Side-chain swaps in a minibinder against a Bacillales DUF6884 protein

The target was a DUF6884 domain-containing protein from Bacillales, possibly a single domain of it.

Target sequence: MVPLCIIPCGKKKIWDLDPEAGAVYAKDAYQGTLHHKCRKYAEANGCDWTILSARHGFLLPYDIVPENYDTGFHFPKDQIIADAALTQQWQDKNLYATDTLVLLTGKKHEKVLERVLSQPEQYEWQKPLQGCRGIGDILQRLDLLSSTNT

Starting binder sequence: MRSSKTFREMIRILDELRELIEAEGSEDYNFLPSRLERQKRYALRKADGDEEKLVEQFRRHIRHIAEQYVNVRLDQRRRRRRQ

Structure prediction before any mutation:
């Protein structure tokens, strides 16, 4: 089975560059450096990827983001996506169809995953960014892991 | 091991949808054949398990596939209108 990478949104979005963009695909909505390097990691390593968004939940590349937003998992519970909705999306979007979860997100997203998956232990969890000491270290590690020879 | 008629029909539908989408030849739909193939591989790998659960997972997944297909069709119409 192809591994599934869980990647972050980031704050910078397409509407910061083009306020009139309207509804866009998730693959086009997020413009931040961390987001794009996580995507490059997933693609270089033969992984599928999904975004975990505090507002929209799990987004596959061609899912629609209808408008700009500024919501994080640190927001009050009534302003973020409900756990039950995330559990439903995991099933509806066929995300369970993998043996390996690759976390490119931080501890908040990891806790969300452990909470919303019915059997989180059935997956092999990989955390390639574990041990990094800040954003500079993370970006450098993503570059190294995404540029390995084939 | 013998699979149910419903399960075999599900596998056949997954193959047919993949082929139909590939035959359209549009790059805008290129992501859908891989999703259909992923569903098929998972279902076949788990076939010794609960086939009824696999068929229900298929029904839910097909709804999402249909939504993505419609999204692409609407986007294509928007792009043509701007031309």

All structures were computed, and every change in binding reflects a model's prediction for that variant rather than a measurement.

The first trial made three swaps in the binder's second helix: Phe31 to Leu, Arg35 to Lys and Tyr42 to Arg. Phe31 had rested against the target's Tyr62, Arg35 had hydrogen-bonded to the backbone of its Lys93, and Tyr42 had lain across its Met1, Tyr96 and Ala97. The variant's predicted grip on the target loosened greatly, and the starting design remained the template, the best design so far on which each trial was built. No reliable bound arrangement emerged. Losing two aromatic rings and shortening a hydrogen-bond donor could each have hurt, but their effects could not be separated.

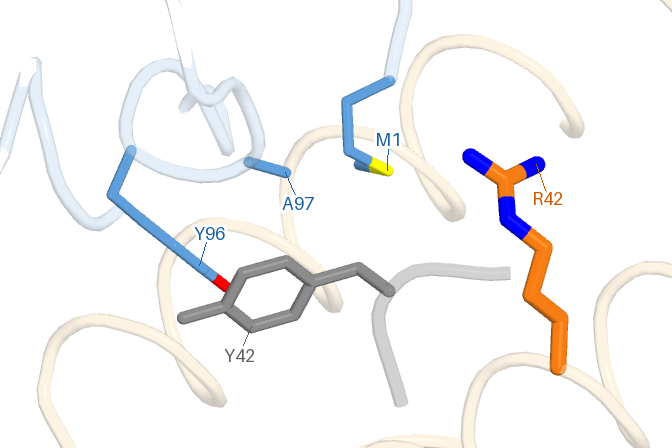
Tyr42 to Arg, overlaid on the earlier design's pose near the target's Met1, Tyr96 and Ala97, with the old side chain gray, the new one orange and target residues blue. Each close-up shows one of several predicted models, with close polar atoms joined by dashes; the text goes by what most predictions agree on, which may be fewer bonds.

The second trial changed Glu9 to Asp in the binder's first helix, where the glutamate had no lasting contact with the target. With this swap, affinity was predicted to increase greatly, and the variant became the template. Asp9 also stayed clear of the target. Elsewhere, the binder's Arg38 gained contact with the target's Met1, and its Asn71 formed a hydrogen bond to the backbone of the target's Tyr62. The effect was presumably indirect, and the contacts did not explain how a shorter acid caused it.

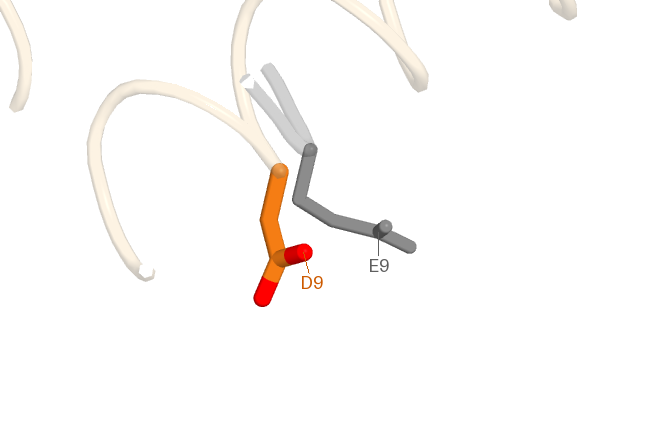
Glu9 to Asp, with no target residue near enough to be drawn.

The third trial combined Arg38 to Lys and Gln39 to Arg in the second helix with Asp75 to Ser in the third. Arg38 had formed a salt bridge with the target's Asp48, hydrogen-bonded to the backbone of its Asn94, and pressed against its Met1 and Ala97. Gln39 had grazed the target's Asn94 and Tyr96, and Asp75 had leaned on its Tyr25. For this variant, the computed strength of binding shrank sharply, and the swaps were dropped. The model could not place the binder with confidence. Lysine keeps arginine's charge but lacks the flat, branched tip that can serve several partners at once, although either of the other swaps may also have been responsible.

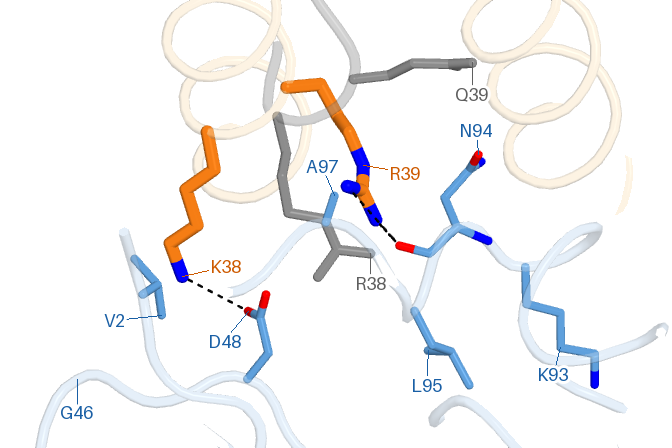
Arg38 to Lys and Gln39 to Arg, with target residues including Asp48, Lys93, Asn94 and Ala97.

The fourth trial changed only the binder's Asp75 to Glu, at the position that lay against the target's Tyr25. Predicted affinity decreased steeply relative to the template, which was kept. Glu75 only brushed the target's Ala23 and Tyr25, and the binder's Asn71 lost its hydrogen bond to the target's Tyr62 backbone. New contacts from binder residues Arg38 and Val72 did not compensate. Since the charge was unchanged, the extra methylene group probably spoiled a close fit at this end of the helix.

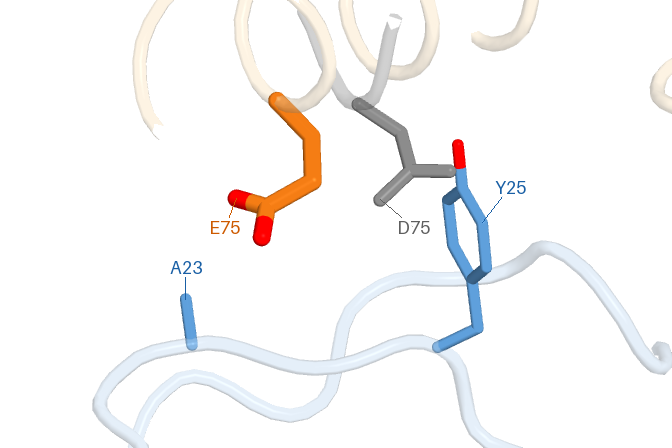
Asp75 to Glu beside the target's Ala23 and Tyr25.

The fifth trial changed Gln68 to Ile in the binder's third helix, where the glutamine had hydrogen-bonded to the target's Asp63. Upon this swap, the complex was predicted to form far less readily, and Gln68 was retained. Ile68 settled against the target's Tyr62, while the binder's Arg38 and Gln39 gained hydrogen bonds to the target loop running from Asn94 to Ala97. Isoleucine has no side-chain donor to offer an aspartate, so the result suggested that the polar link to Asp63 was worth more than the added hydrophobic contact.

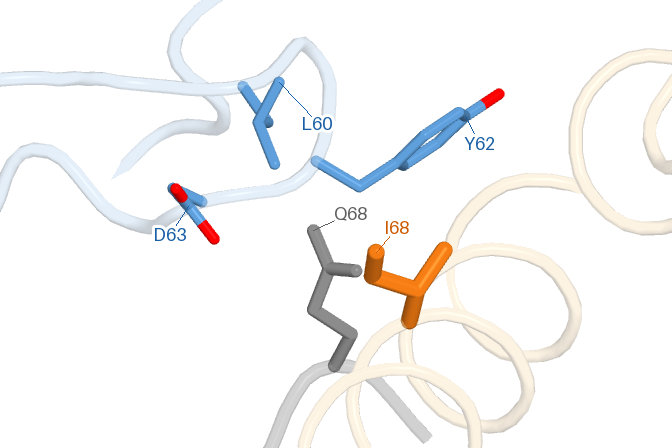
Gln68 to Ile near the target's Leu60, Tyr62 and Asp63.

The sixth trial changed His64 to Asn, one turn earlier on the same helix. The histidine had hydrogen-bonded to the target's Asp63 and touched its Lys93. Against the template, the variant won on predicted affinity and took its place. Asn64 made only glancing contact with the target's Leu60, Asp92 and Lys93, and the binder's Asn71 lost contact with the target's Ile64. However, binder residues Phe31, Ser34 and Arg35 gained, respectively, contact with the target's Pro61 and hydrogen bonds to its Asp48 and Asn94. The smaller side chain may have let the second helix seat more closely.

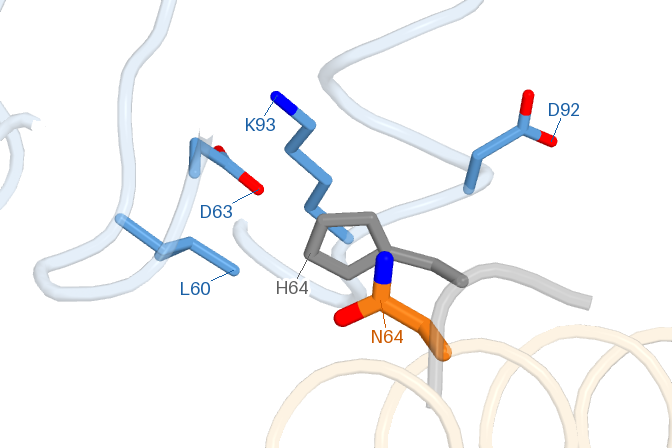
His64 to Asn among the target's Leu60, Asp63, Asp92 and Lys93.

The seventh trial changed Arg45 to Met in the binder's second helix, where the arginine had formed a salt bridge with the target's Asp99. The modelled grip on the target loosened markedly, and the template stood. Met45 found no stable partner on the target. Methionine is long and flexible like arginine but uncharged, so the loss most likely came from leaving Asp99 without its positive counterpart.

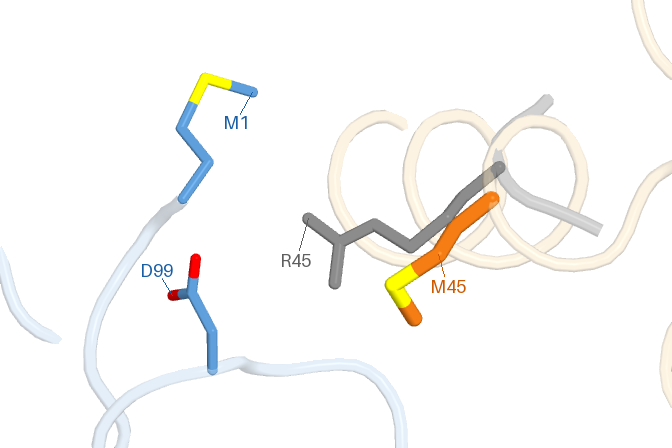
Arg45 to Met near the target's Met1 and Asp99.

The eighth trial made one swap in each binder helix: Phe7 to Val, Leu44 to Ile and Arg82 to Ala. None of the original residues had touched the target consistently. With these swaps, affinity was expected to increase, and all three were carried into the template. The new residues likewise stayed off the interface, and the only gain was a hydrogen bond from the binder's Gln39 to the target's Asn94. Altered packing within the binder was a possible cause, but the contacts did not establish this, and no single swap could be credited.

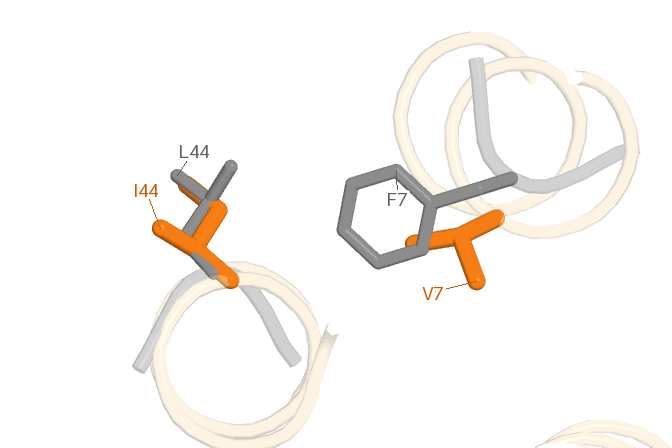
Phe7 to Val and Leu44 to Ile, with no target residue within drawing range.

The ninth trial combined Asn30 to Asp, Gln39 to His and Leu74 to Ala. The binder's Asn30 had no regular target contact, its Gln39 hydrogen-bonded to the target's Asn94 and Tyr96, and its Leu74, in the third helix, just reached the target's Tyr25. For this variant, the predicted strength of binding shrank drastically, and it was set aside. No dependable complex was obtained. A rigid histidine ring might not reproduce both of glutamine's hydrogen bonds, but the added charge and the truncated leucine were also possible causes.

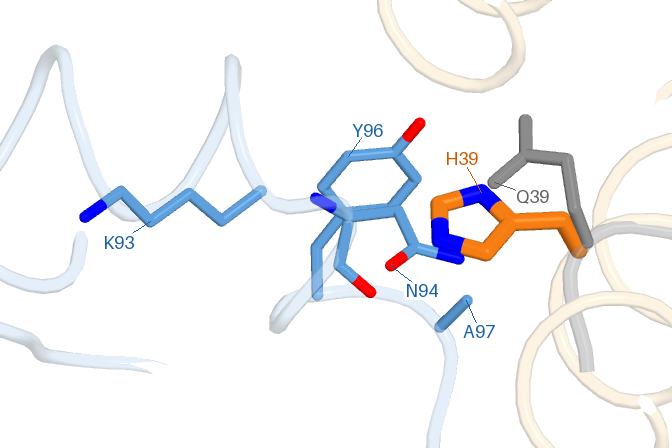
Gln39 to His, superimposed on the earlier design's pose, with the target's Lys93, Asn94, Tyr96 and Ala97.

The tenth trial combined Ser34 to Tyr, Gln57 to Met and Gln68 to Lys. Ser34, in the second helix, had hydrogen-bonded to the target's Asp48, and Gln57, in the third, had rested on its Tyr96. Gln68 by now touched the target's Leu60 and Tyr62 and hydrogen-bonded to both Asp63 and the Tyr62 backbone. Computed affinity decreased greatly relative to the template, which went unchanged. The binder's position on the target became uncertain. Tyrosine may have been too large for the serine's site, and lysine may have failed to match the amide's hydrogen bonding, but neither swap was tested alone.

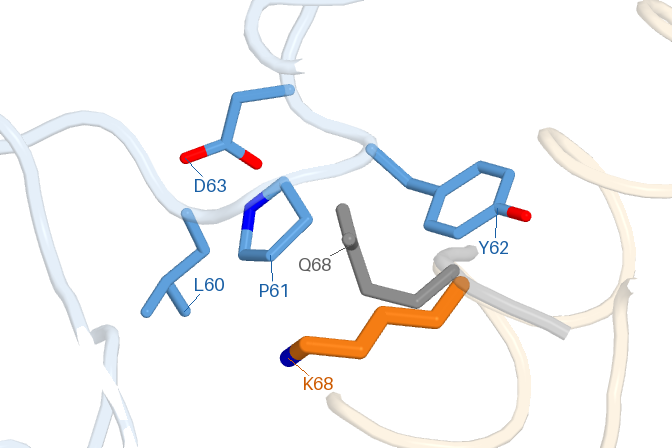
Gln68 to Lys alongside the target's Leu60, Pro61, Tyr62 and Asp63.

The eleventh trial combined Gln39 to His, Arg45 to Lys and His61 to Leu. Gln39 had hydrogen-bonded to the target's Asn94 and Tyr96, Arg45 had paired with its Asp99, and His61, in the third helix, had hydrogen-bonded to Asn94 as well. Upon these swaps, the complex was predicted to form less readily, and none was adopted. Lys45 preserved the salt bridge. His39 bonded to the Asn94 backbone but not to Tyr96, and Leu61 touched Asn94 without bonding to it. The binder's Arg35 traded its bonds to Asn94 for a salt bridge with the target's Asp48, which lost its bond to the binder's Ser34. The thinner hydrogen-bond network around Asn94 was a plausible cause of the decline.

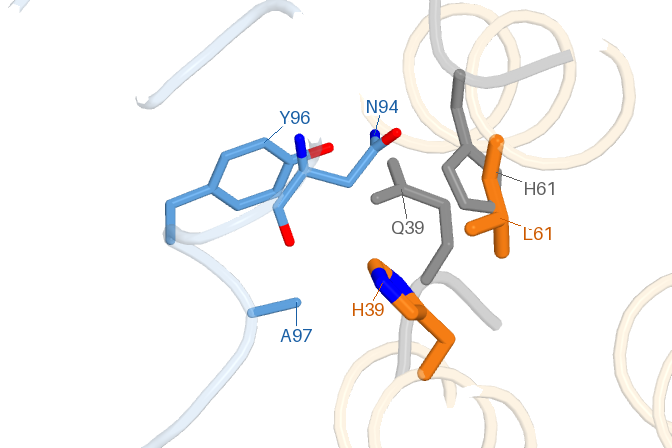
Gln39 to His and His61 to Leu around the target's Asn94, Tyr96 and Ala97.

The twelfth trial changed the binder's Phe31 to Ile. The phenyl ring had lain against the target's Pro61 and Tyr62. Against the template, the variant lost heavily on predicted affinity and was discarded. The model found no convincing placement for it. Proline and tyrosine both pack well against a flat aromatic face, which a shorter, branched side chain probably could not replace despite being hydrophobic.

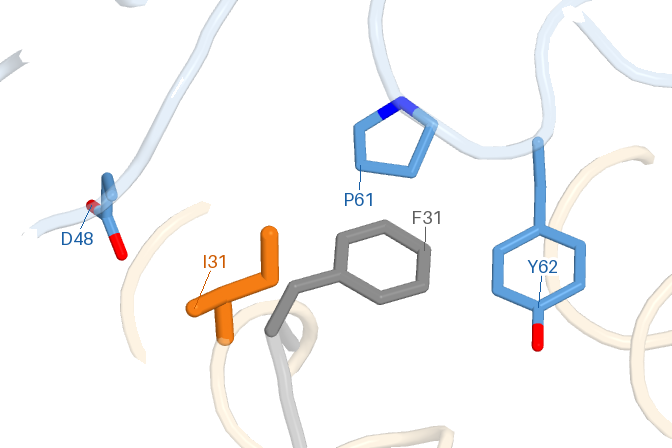
Phe31 to Ile near the target's Asp48, Pro61 and Tyr62.

The thirteenth trial changed Asn71 to Leu in the binder's third helix. The asparagine had touched the target's Tyr25 and Tyr62, bonding to Tyr25 through its own backbone and to the Tyr62 backbone through its side chain. The predicted grip on the target loosened, and Asn71 stayed in the template. Leu71 kept the contact with both tyrosines and the bond to Tyr25, but lost the bond to Tyr62. Because the two side chains are similar in shape, the cost probably came from that missing hydrogen bond.

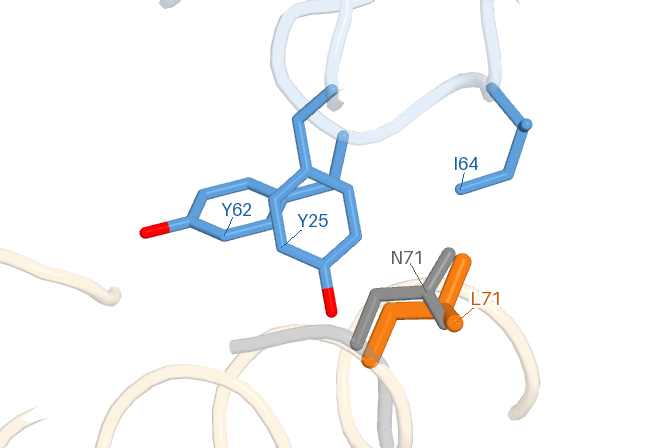
Asn71 to Leu with the target's Tyr25, Tyr62 and Ile64.

The fourteenth trial changed the binder's Leu74 to Ala on its own. The leucine had only skimmed the target's Tyr25. With this swap, affinity was predicted to decrease greatly, and the template was kept. No trustworthy complex resulted, so this swap could have sufficed for the ninth trial's outcome. So slight a contact did not explain the size of the loss, and the leucine may instead have supported the binder's own fold.

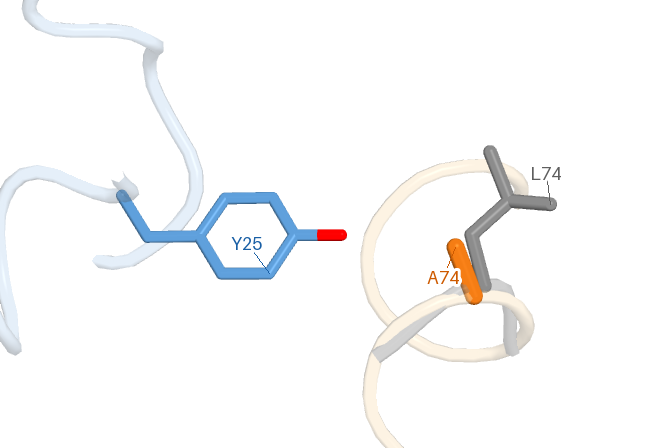
Leu74 to Ala near the target's Tyr25.

The fifteenth trial changed the same Leu74, at the fringe of the target's Tyr25, to Phe. For this variant, the modelled strength of binding shrank severely, and leucine was retained. The binder again lacked a well-defined position. With both a smaller and a larger hydrophobic residue disfavored, the site appeared to depend on leucine's particular size and shape, although the target contacts did not show why.

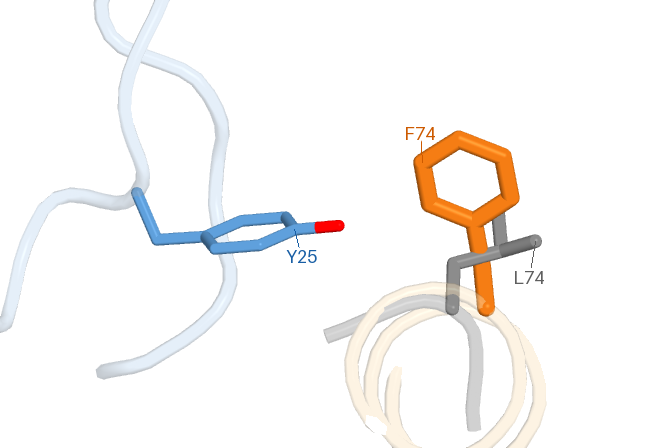
Leu74 to Phe, laid over the earlier design's pose, near the target's Tyr25.

The sixteenth trial changed Arg35 to Tyr in the binder's second helix. The arginine had hydrogen-bonded to the backbone of the target's Lys93 and, through both its side chain and its backbone, to the target's Asn94. Predicted affinity decreased sharply relative to the template, and the swap was rejected. The model gave no credible binding arrangement. A stiff ring with one hydroxyl probably could not match arginine's reach and multiple donors, which the lysine of the first trial would also have only partly supplied.

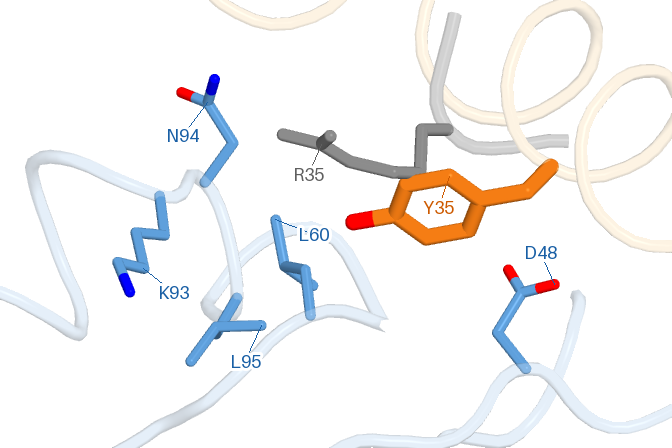
Arg35 to Tyr with target residues including Asp48, Lys93 and Asn94.

The seventeenth trial combined Phe31 to Leu, Tyr42 to Trp and Val72 to Ala. Phe31 had covered the target's Pro61 and Tyr62, Tyr42 had covered its Tyr96 and Ala97, and Val72, in the third helix, had touched its Tyr62. Upon these swaps, the complex was predicted to form much less readily, and the template was unchanged. The binder shifted on the target. Leu31 touched the target's Trp49 and Pro61 but no longer Tyr62, Trp42 extended its contacts to the target's Thr98, and Ala72 stayed on Tyr62. The binder's Arg35 again left the target's Asn94 for Asp48. The result was consistent with a need for the ring at position 31, though the other swaps may have contributed.

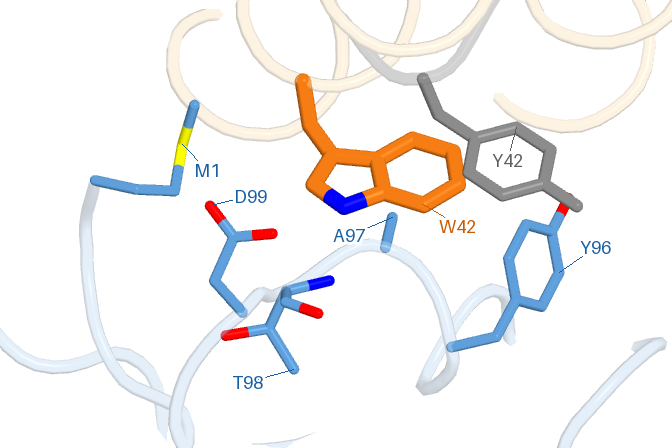
Tyr42 to Trp among the target's Met1, Tyr96, Ala97, Thr98 and Asp99.

The best design overall came from the eighth trial and carried Phe7 to Val, Glu9 to Asp, Leu44 to Ile, His64 to Asn and Arg82 to Ala. Its interface was modelled with confidence, and its predicted binding was far stronger than that of the starting design.

Final binder sequence: MRSSKTVRDMIRILDELRELIEAEGSEDYNFLPSRLERQKRYAIRKADGDEEKLVEQFRRHIRNIAEQYVNVRLDQRRRRRAQ

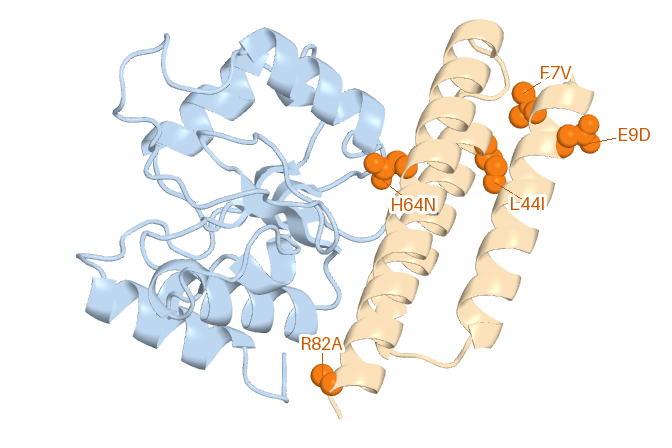
The whole final complex, with the target pale blue, the binder pale orange and the side chains that differ from the start as orange spheres.

The predictions favored a binder that met this target's loops with two helices. On the second helix, single swaps supported an aromatic ring at position 31 against the target's Pro61 and Tyr62, arginine at 35 for its Lys93 backbone and Asn94, and a positive charge at 45 for its Asp99. Binder residues Ser34 and Arg38 engaged the target's Asp48, while Gln39, Tyr42 and the third helix's His61 held the loop from Asn94 to Ala97, although these five were changed only in combination. On the third helix, the predictions favored amides at 68 and 71 for the target's Asp63 and Tyr62 backbone, asparagine over histidine at 64, leucine at 74, and a short aspartate at 75, which in the final design lay against both Tyr25 and Tyr62 and paired with the target's Lys27. They disfavored replacing these hydrogen-bonding or charged groups with hydrophobic ones, removing the ring at 31, and resizing 74 or 75. The improvements came from a smaller residue at 64 and from swaps away from the interface, with the main contact residues left intact.